# Side-chain preferences of a minibinder against a Panacea domain-containing protein

Target sequence: MSYTAKEVAKWFLNYNQYEQKVYGDTEYISDSKLQKLLYYAYGAYLAIYDQRLFDEPIQAGQHGPFVQSVYEAYKHFGLKGITEFEPLQEVFSEQAQSVLQWVYENFGQYTAWALRNMTHAEDPWQEAIANSAMSDAAIVAFFQRNYVEVV

Starting minibinder: VENPDGLVRLRDPTEEEAIEALRRAFESMPPDAAERGEGLTPEEVEATEERIRAQRARVRARRRR

The two are predicted to dock like this:
């Protein structure tokens, strides 16, 4: 079972809002940063569970991976942090929540520019045709090599 | 995060790996990125490194329980 990319995006935005309430000094997430978090979540989920987190394609944009529908939903914030926190329409499974939390905890501290440059150095983005969908096979290979280990 | 069979798990990058990734990203920025408000100054890189260390310490403390 997969989710929509926008529902996953809403999870990250709501988690960011929760962290602001708890810690008070967390920055809001920009659309660009949100897109990278979506990509890392998709790749991690695919690599560990062999399942697509969402079915929308991840495009190899000039500024890194992005999902068109999520861009259209949040592009009105421009470069600013997103302050729109919509309620979730679905309950994420424990497996999905664990991956989303793992992504937020390990990649959420970077800026959008840092994440952009990181993705530009990685095979899945480099192997894709510009502005075309990034390959699941390339994504799985990269994530399994770098982020999956034997217990 | 482990797969259903418990044979593999998602690995957390170490603090050193995270700091190195940030520094490589900063060194790769086009010179004009800071002028557009999207890049980082050296001071902002240092502040981000401190946030990385704080976040990693928080995660490690949570997992040691």
């Amino acid at each position: 079972m997969s989710y929509t990319a926008k529902e996953v995006a809403k999870w990250f935005l709501n988690y960011n809002q929760y962290e602001q309430k708890v810690y008070g000094d967390t920055e809001y997430i920009s659309d660009s940063k949100l897109q990278k978090l979506l990509y890392y979540a998709y790749g991690a989920y695919l690599a560990i569970y062999d399942q697509r987190l969402f079915d929308e394609p991840i495009q190899a944009g000039q500024h890194g991976p992005f999902v068109q529908s999520v861009y259209e939903a949040y592009k009105h914030f421009g470069l600013k942090g997103i302050t729109e926190f919509e309620p979730l329409q679905e309950v994420f499974s424990e497996q999905a929540q664990s991956v989303l939390q793992w992504v937020y905890e390990n990649f959420g501290q970077y800026t959008a520019w840092a994440l952009r440059n990181m993705t530009h150095a990685e095979d899945p983005w480099q192997e894709a045709i510009a502005n075309s969908a990034m390959s699941d096979a390339a994504i799985v290979a990269f994530f399994q090599r770098n982020y999956v280990e034997v217990v | 995060v482990e797969n259903p069979d418990g044979l593999v798990r998602l690995r957390d990058p170490t603090e050193e790996e995270a700091i190195e990734a940030l520094r490589r990203a900063f060194e790769s920025m086009p010179p004009d990125a800071a002028e557009r408000g999207e890049g980082l100054t050296p001071e902002e890189v240092e502040a981000t490194e401190e946030r990385i260390r704080a976040q990693r310490a928080r995660v490690r403390a949570r997992r040691r329980r």

The target is a Panacea domain-containing protein, or possibly one domain of it, from an uncultured Megasphaera species. The 65-residue binder pairs a short strand with target V148 and E149, beside a hydrophobic patch formed by target A44, I48 and W102. Its first helix lies across target Y110, A114 and M118, while its second presents arginines to target E105 and N106. All structures and binding outcomes here are computed predictions, untested by experiment. Each variant is made from and compared with the running best, initially the starting design.

## The strand and the polar face of the second helix

With R9Q, L10F and E38D, predicted binding is about unchanged. Binder Q9 keeps the backbone pairing with target E149 but replaces the salt bridge with a hydrogen bond. The larger ring at binder position 10 additionally reaches target V99 and V148, while position 38 still only grazes target W113. Gains and losses may offset each other, and the mutations are not kept.

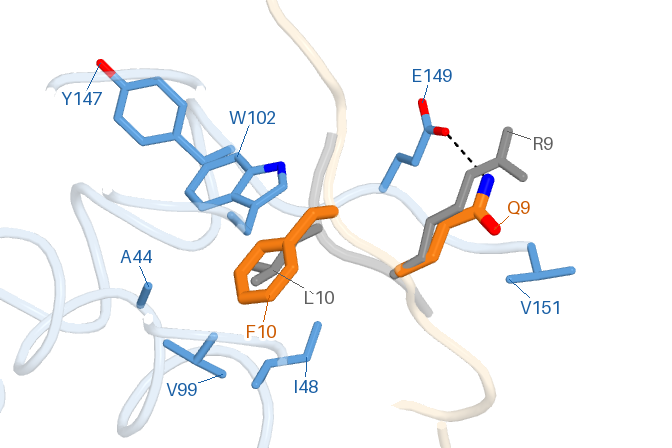
L10F and R9Q near target W102 and E149, with old side chains gray, new ones orange and target residues blue. These views use one predicted model apiece and draw its polar contacts as dashes; the text counts only contacts that most of the models share.

S28L with R56T also ranks level with the start. Binder L28 settles against target A121, whereas the short threonine loses the arginine's hydrogen bond to target N106, suggesting that this bond is dispensable or can be compensated.

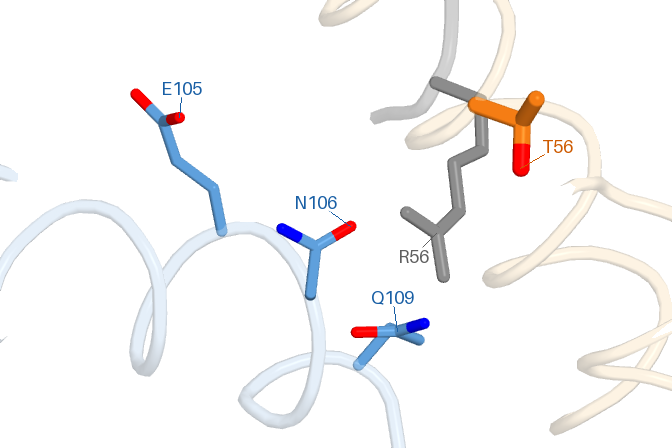
R56T beside target E105, N106 and Q109.

Pairing E38D with R51K is predicted to be harmless, without being helpful. Binder D38 stays at the margin, and K51 forms a salt bridge with target E27, which the arginine only brushed. Meanwhile, binder R56 loses its bond to target N106.

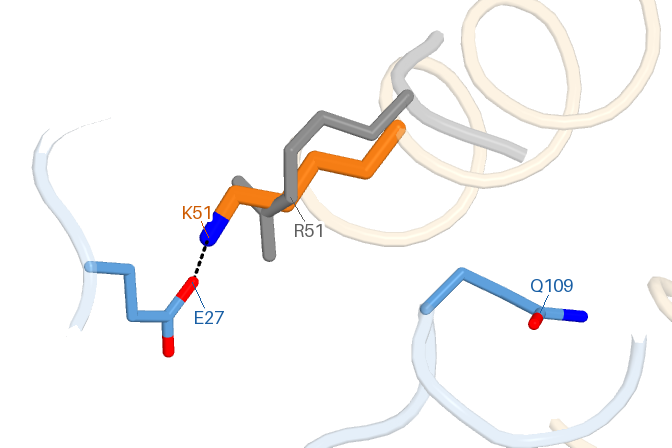
R51K with target E27 and Q109.

The variant carrying P13Y and R56L comes out behind in the prediction. Where proline rested on target N106 and Y147, tyrosine hydrogen-bonds to both and reaches target F107 and Y110; binder L56 gives up the bond to target N106. Since that loss was tolerated before, removing the loop-stiffening proline may be the cost, although neither mutation is tested alone.

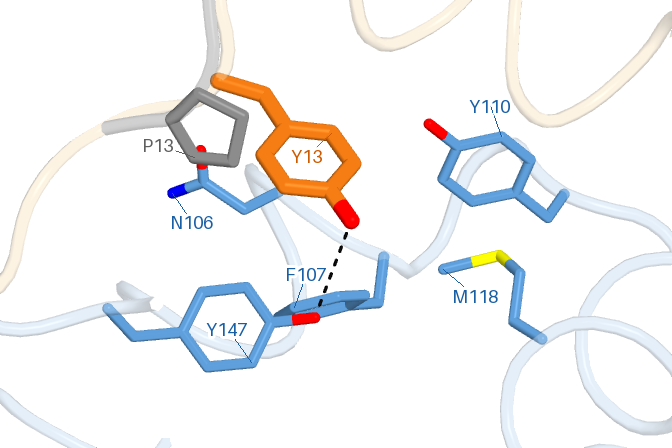
P13Y among target N106, F107, Y110 and Y147.

Together, R9K, R11E and R56I rank far lower. No reliable bound arrangement emerges, so new contacts cannot be assigned. The original arginines engaged target E149, Y147 and N106, and a glutamate at binder position 11 could plausibly repel target E149.

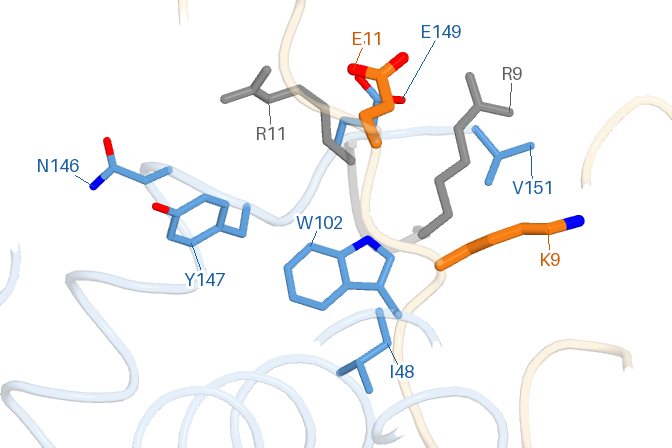
R9K and R11E, laid onto the earlier design's pose, near target Y147 and E149.

## Around target T111 and W113

L40A with T48V is predicted to improve binding. The loop residue at binder position 40 moves from target T111 to W113, and binder F26 also meets that tryptophan. Position 48 remains in only glancing contact. The smaller loop side chain may let the binder settle around the indole ring, but the credit belongs to the pair, which enters the running best.

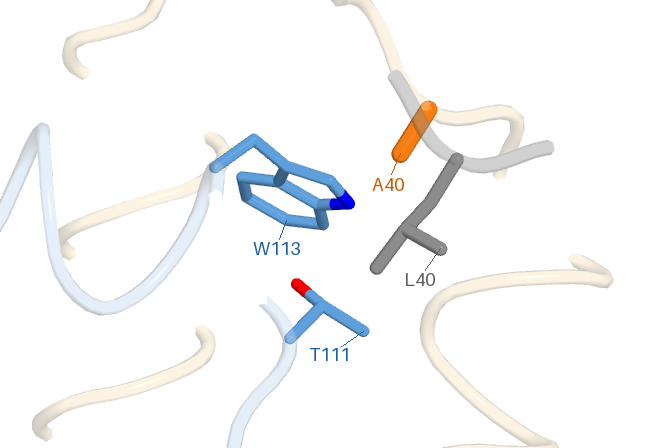
L40A beside target T111 and W113.

## The hydrophobic patch and the strand edge

L10R alone leaves the ranking essentially where it was. Arginine loses the leucine's contact with target A44, but still lies against target I48 and W102 and adds hydrogen bonds to target S98. Its long aliphatic stem probably substitutes for leucine.

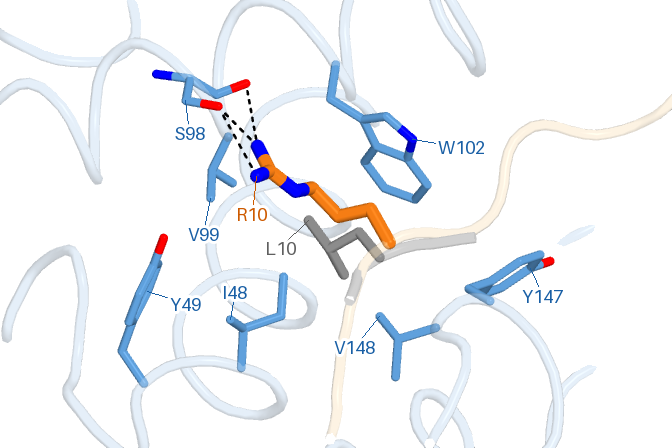
L10R near target I48, S98 and W102.

R11N is likewise neutral in the prediction. Asparagine preserves the hydrogen bonds to the backbone of target N146 and Y147, and its own backbone gains one to target W102. A positive charge therefore seems unnecessary here. The running best retains L10 and R11.

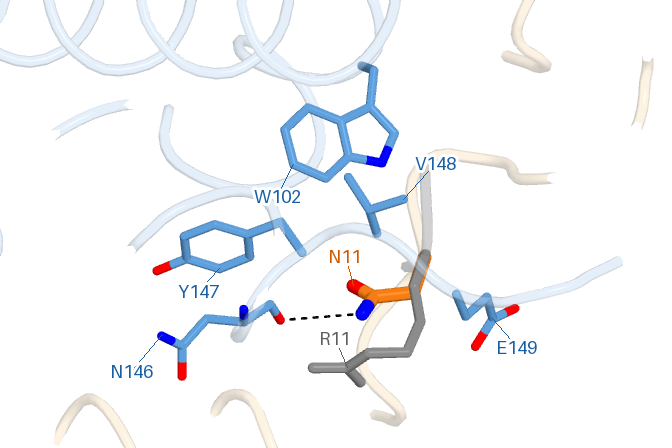
R11N with target W102, N146 and Y147.

## The second helix and the flanking loops

Q55M yields a better predicted binder. Glutamine only skimmed target Y104, E105 and Q109, whereas methionine nestles against all three. Its flexible, nonpolar chain likely suits the aromatic ring and the aliphatic portions of these polar neighbours. This mutation is carried forward.

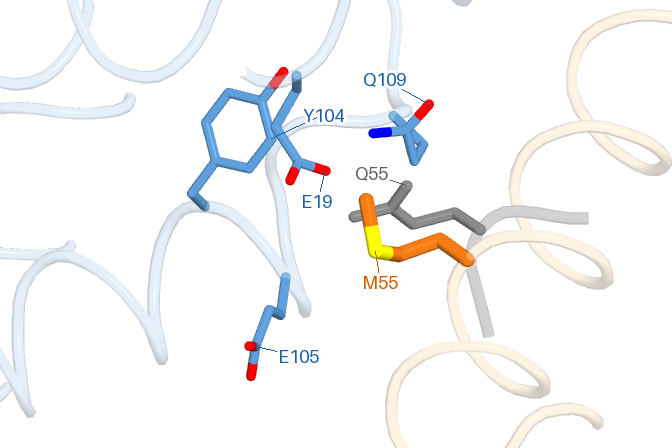
Q55M beside target Y104, E105 and Q109.

G6D combined with E38R is predicted to impair binding severely. Binder position 6 shifts from the edge of target V151 toward I48, and R38 has no stable partner. Binder E2, P4 and V8 lose contacts with target V151, Y49 and I48, respectively. Glycine may permit a turn that positions this segment, though the charge reversal could also contribute.

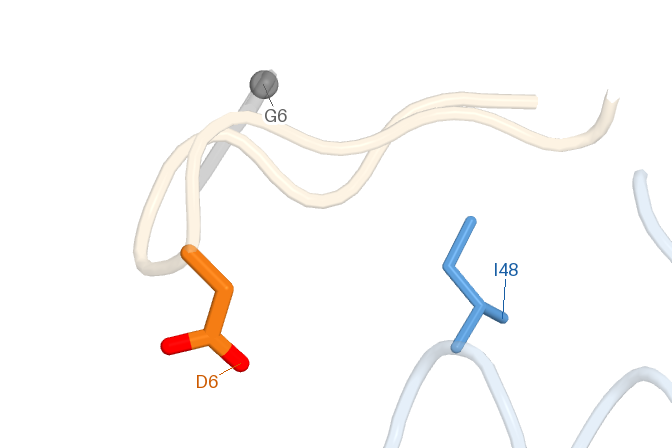
G6D near target I48, with the old binder laid onto the new pose.

On its own, E38D makes no appreciable difference to the ranking. The shorter acid remains on the fringe of target W113 and now brushes target R116, consistent with a peripheral role. It is not adopted.

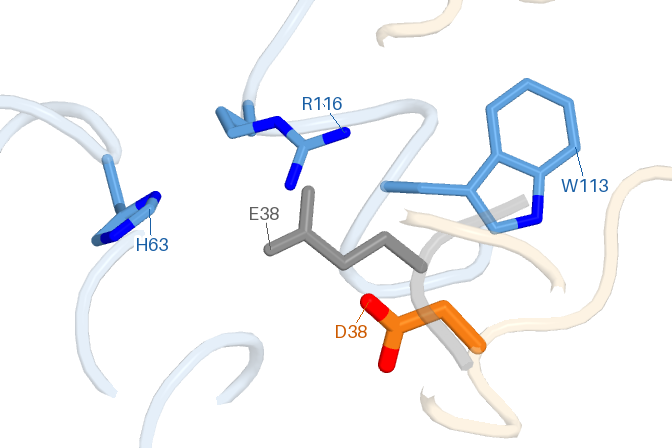
E38D with target H63, W113 and R116.

M29Y and M55Y together come out far behind in the prediction. Binder position 29 keeps its contact with target W113. Binder Y55 trades packing against target Y104 for a hydrogen bond to its backbone, while binder R51 and R58 lose polar links to target Q109 and E19. The rigid ring may displace the second helix, but an effect of M29Y cannot be excluded.

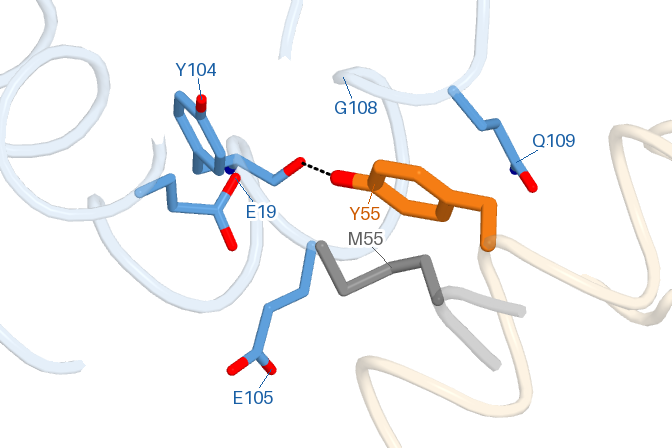
M55Y among target Y104, E105, G108 and Q109.

The combination of M29R, R51I and I52P is a much poorer predicted binder, and cannot be placed on the target with confidence. Previously, binder M29 touched target W113, binder R51 paired with target E27, and binder I52 rested on target Y110. Isoleucine cannot keep that salt bridge, and proline may break the helix.

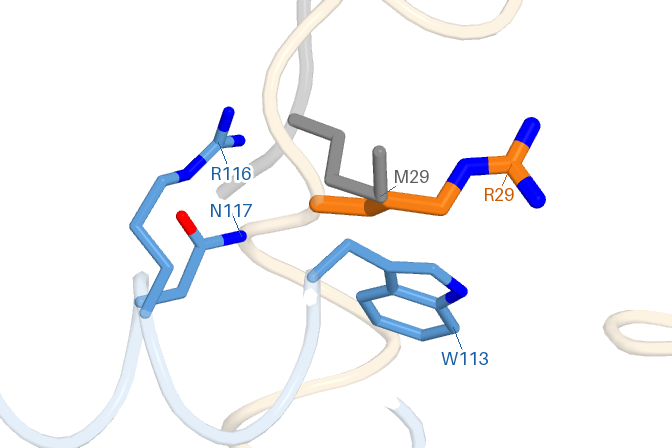
M29R, laid onto the earlier design's pose, near target W113, R116 and N117.

## The two ends of the binder and the W113 surface

Introducing E2W and R58W lowers the ranking sharply. Neither tryptophan finds a lasting contact. Binder position 2 leaves target V151, and position 58 loses both its packing against target Y23 and its salt bridges to target E19 and D25. Aromatic bulk appears to be a poor substitute for these charged residues.

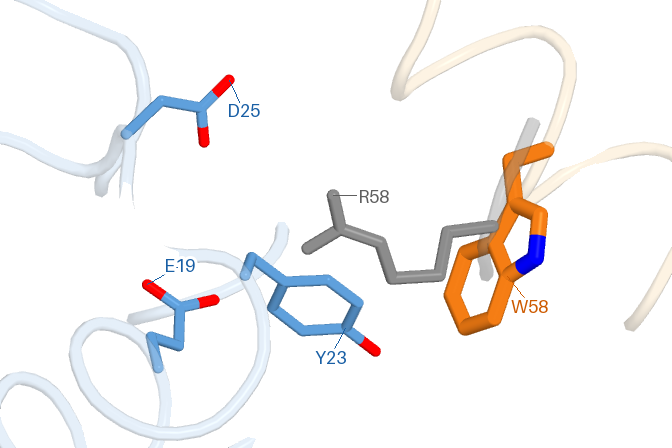
R58W beside target E19, Y23 and D25.

The variant with N3D, V8F and F26R ranks higher and becomes the running best. Binder F8 keeps target V148 and exchanges target I48 and E149 for V150, so that its ring meets two valines. Binder D3 and R26 retain their predecessors' partners, target I48 and W113, while binder E44 gains a hydrogen bond to that tryptophan. Better strand packing or a cation–π interaction from binder R26 could explain the gain, but their effects are not separated.

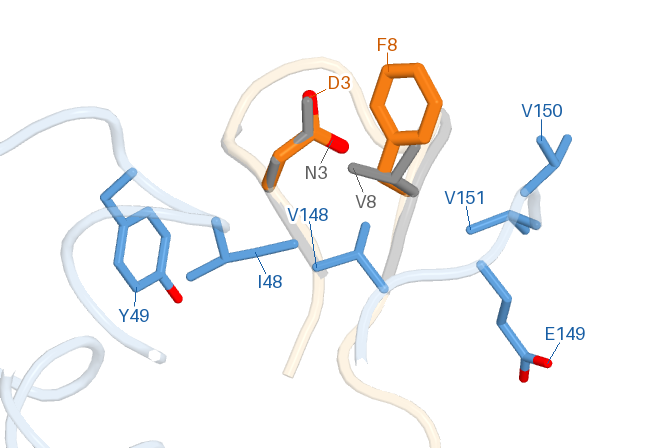
V8F and N3D near target I48, V148 and V150.

A21L, E44M and R62E are jointly predicted to be very harmful. Binder L21 still touches target M118, but M44 loses the glutamate's contacts with target T111 and W113. At binder position 62, salt bridges to target E19 and E105 give way to a negative charge close to the latter. Repulsion is a likely contributor, and binder M55 also loses its contact with target Y104.

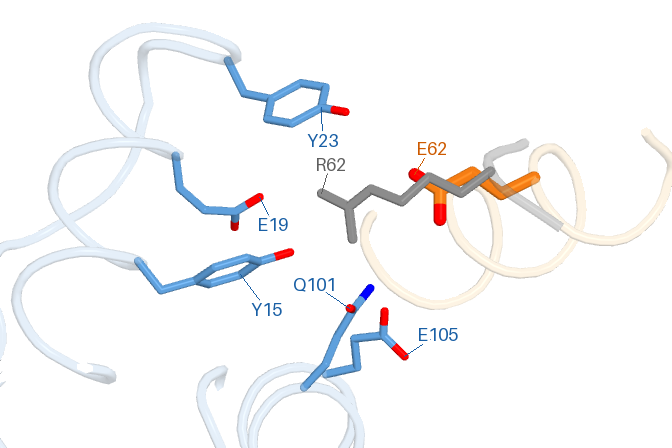
R62E with target E19, Y23 and E105.

## The interface as a whole

The best design carries N3D, V8F, F26R, L40A, T48V and Q55M. It ranks far above the start and has a confidently predicted interface.

Its sequence is: VEDPDGLFRLRDPTEEEAIEALRRARESMPPDAAERGEGATPEEVEAVEERIRAMRARVRARRRR

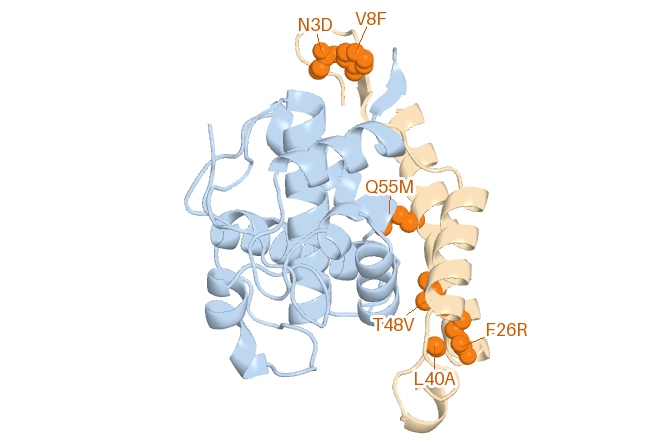
The whole final complex, with the target pale blue, the binder pale orange and side chains that differ from the start as orange spheres.

The predictions favor a binder that holds three surfaces at once. Along the target strand, binder positions 7, 9 and 11 supply backbone hydrogen bonds, and the latter two tolerate neutral amide side chains. Binder positions 8 and 10 supply nonpolar surface, as phenylalanine and leucine in the best design, although arginine also serves at 10. Around target W113, the favored arrangement combines a small binder A40 with R26, M29 and a hydrogen-bonding E44. On the second helix, methionine at 55 is the one gain traced to a single mutation. Nonpolar binder residues 48 and 52 cover target Y110, and basic residues at 51, 58 and 62 complement target E27, E19 and E105.

The changes to avoid are inferred from combined mutations. They include acids at binder positions 11 and 62, bulky aromatics at 55 and 58, proline within the second helix, and replacement of binder G6 or P13. Added contacts alone do not ensure better predicted binding; they seem most useful when backbone shape and charge complementarity are preserved.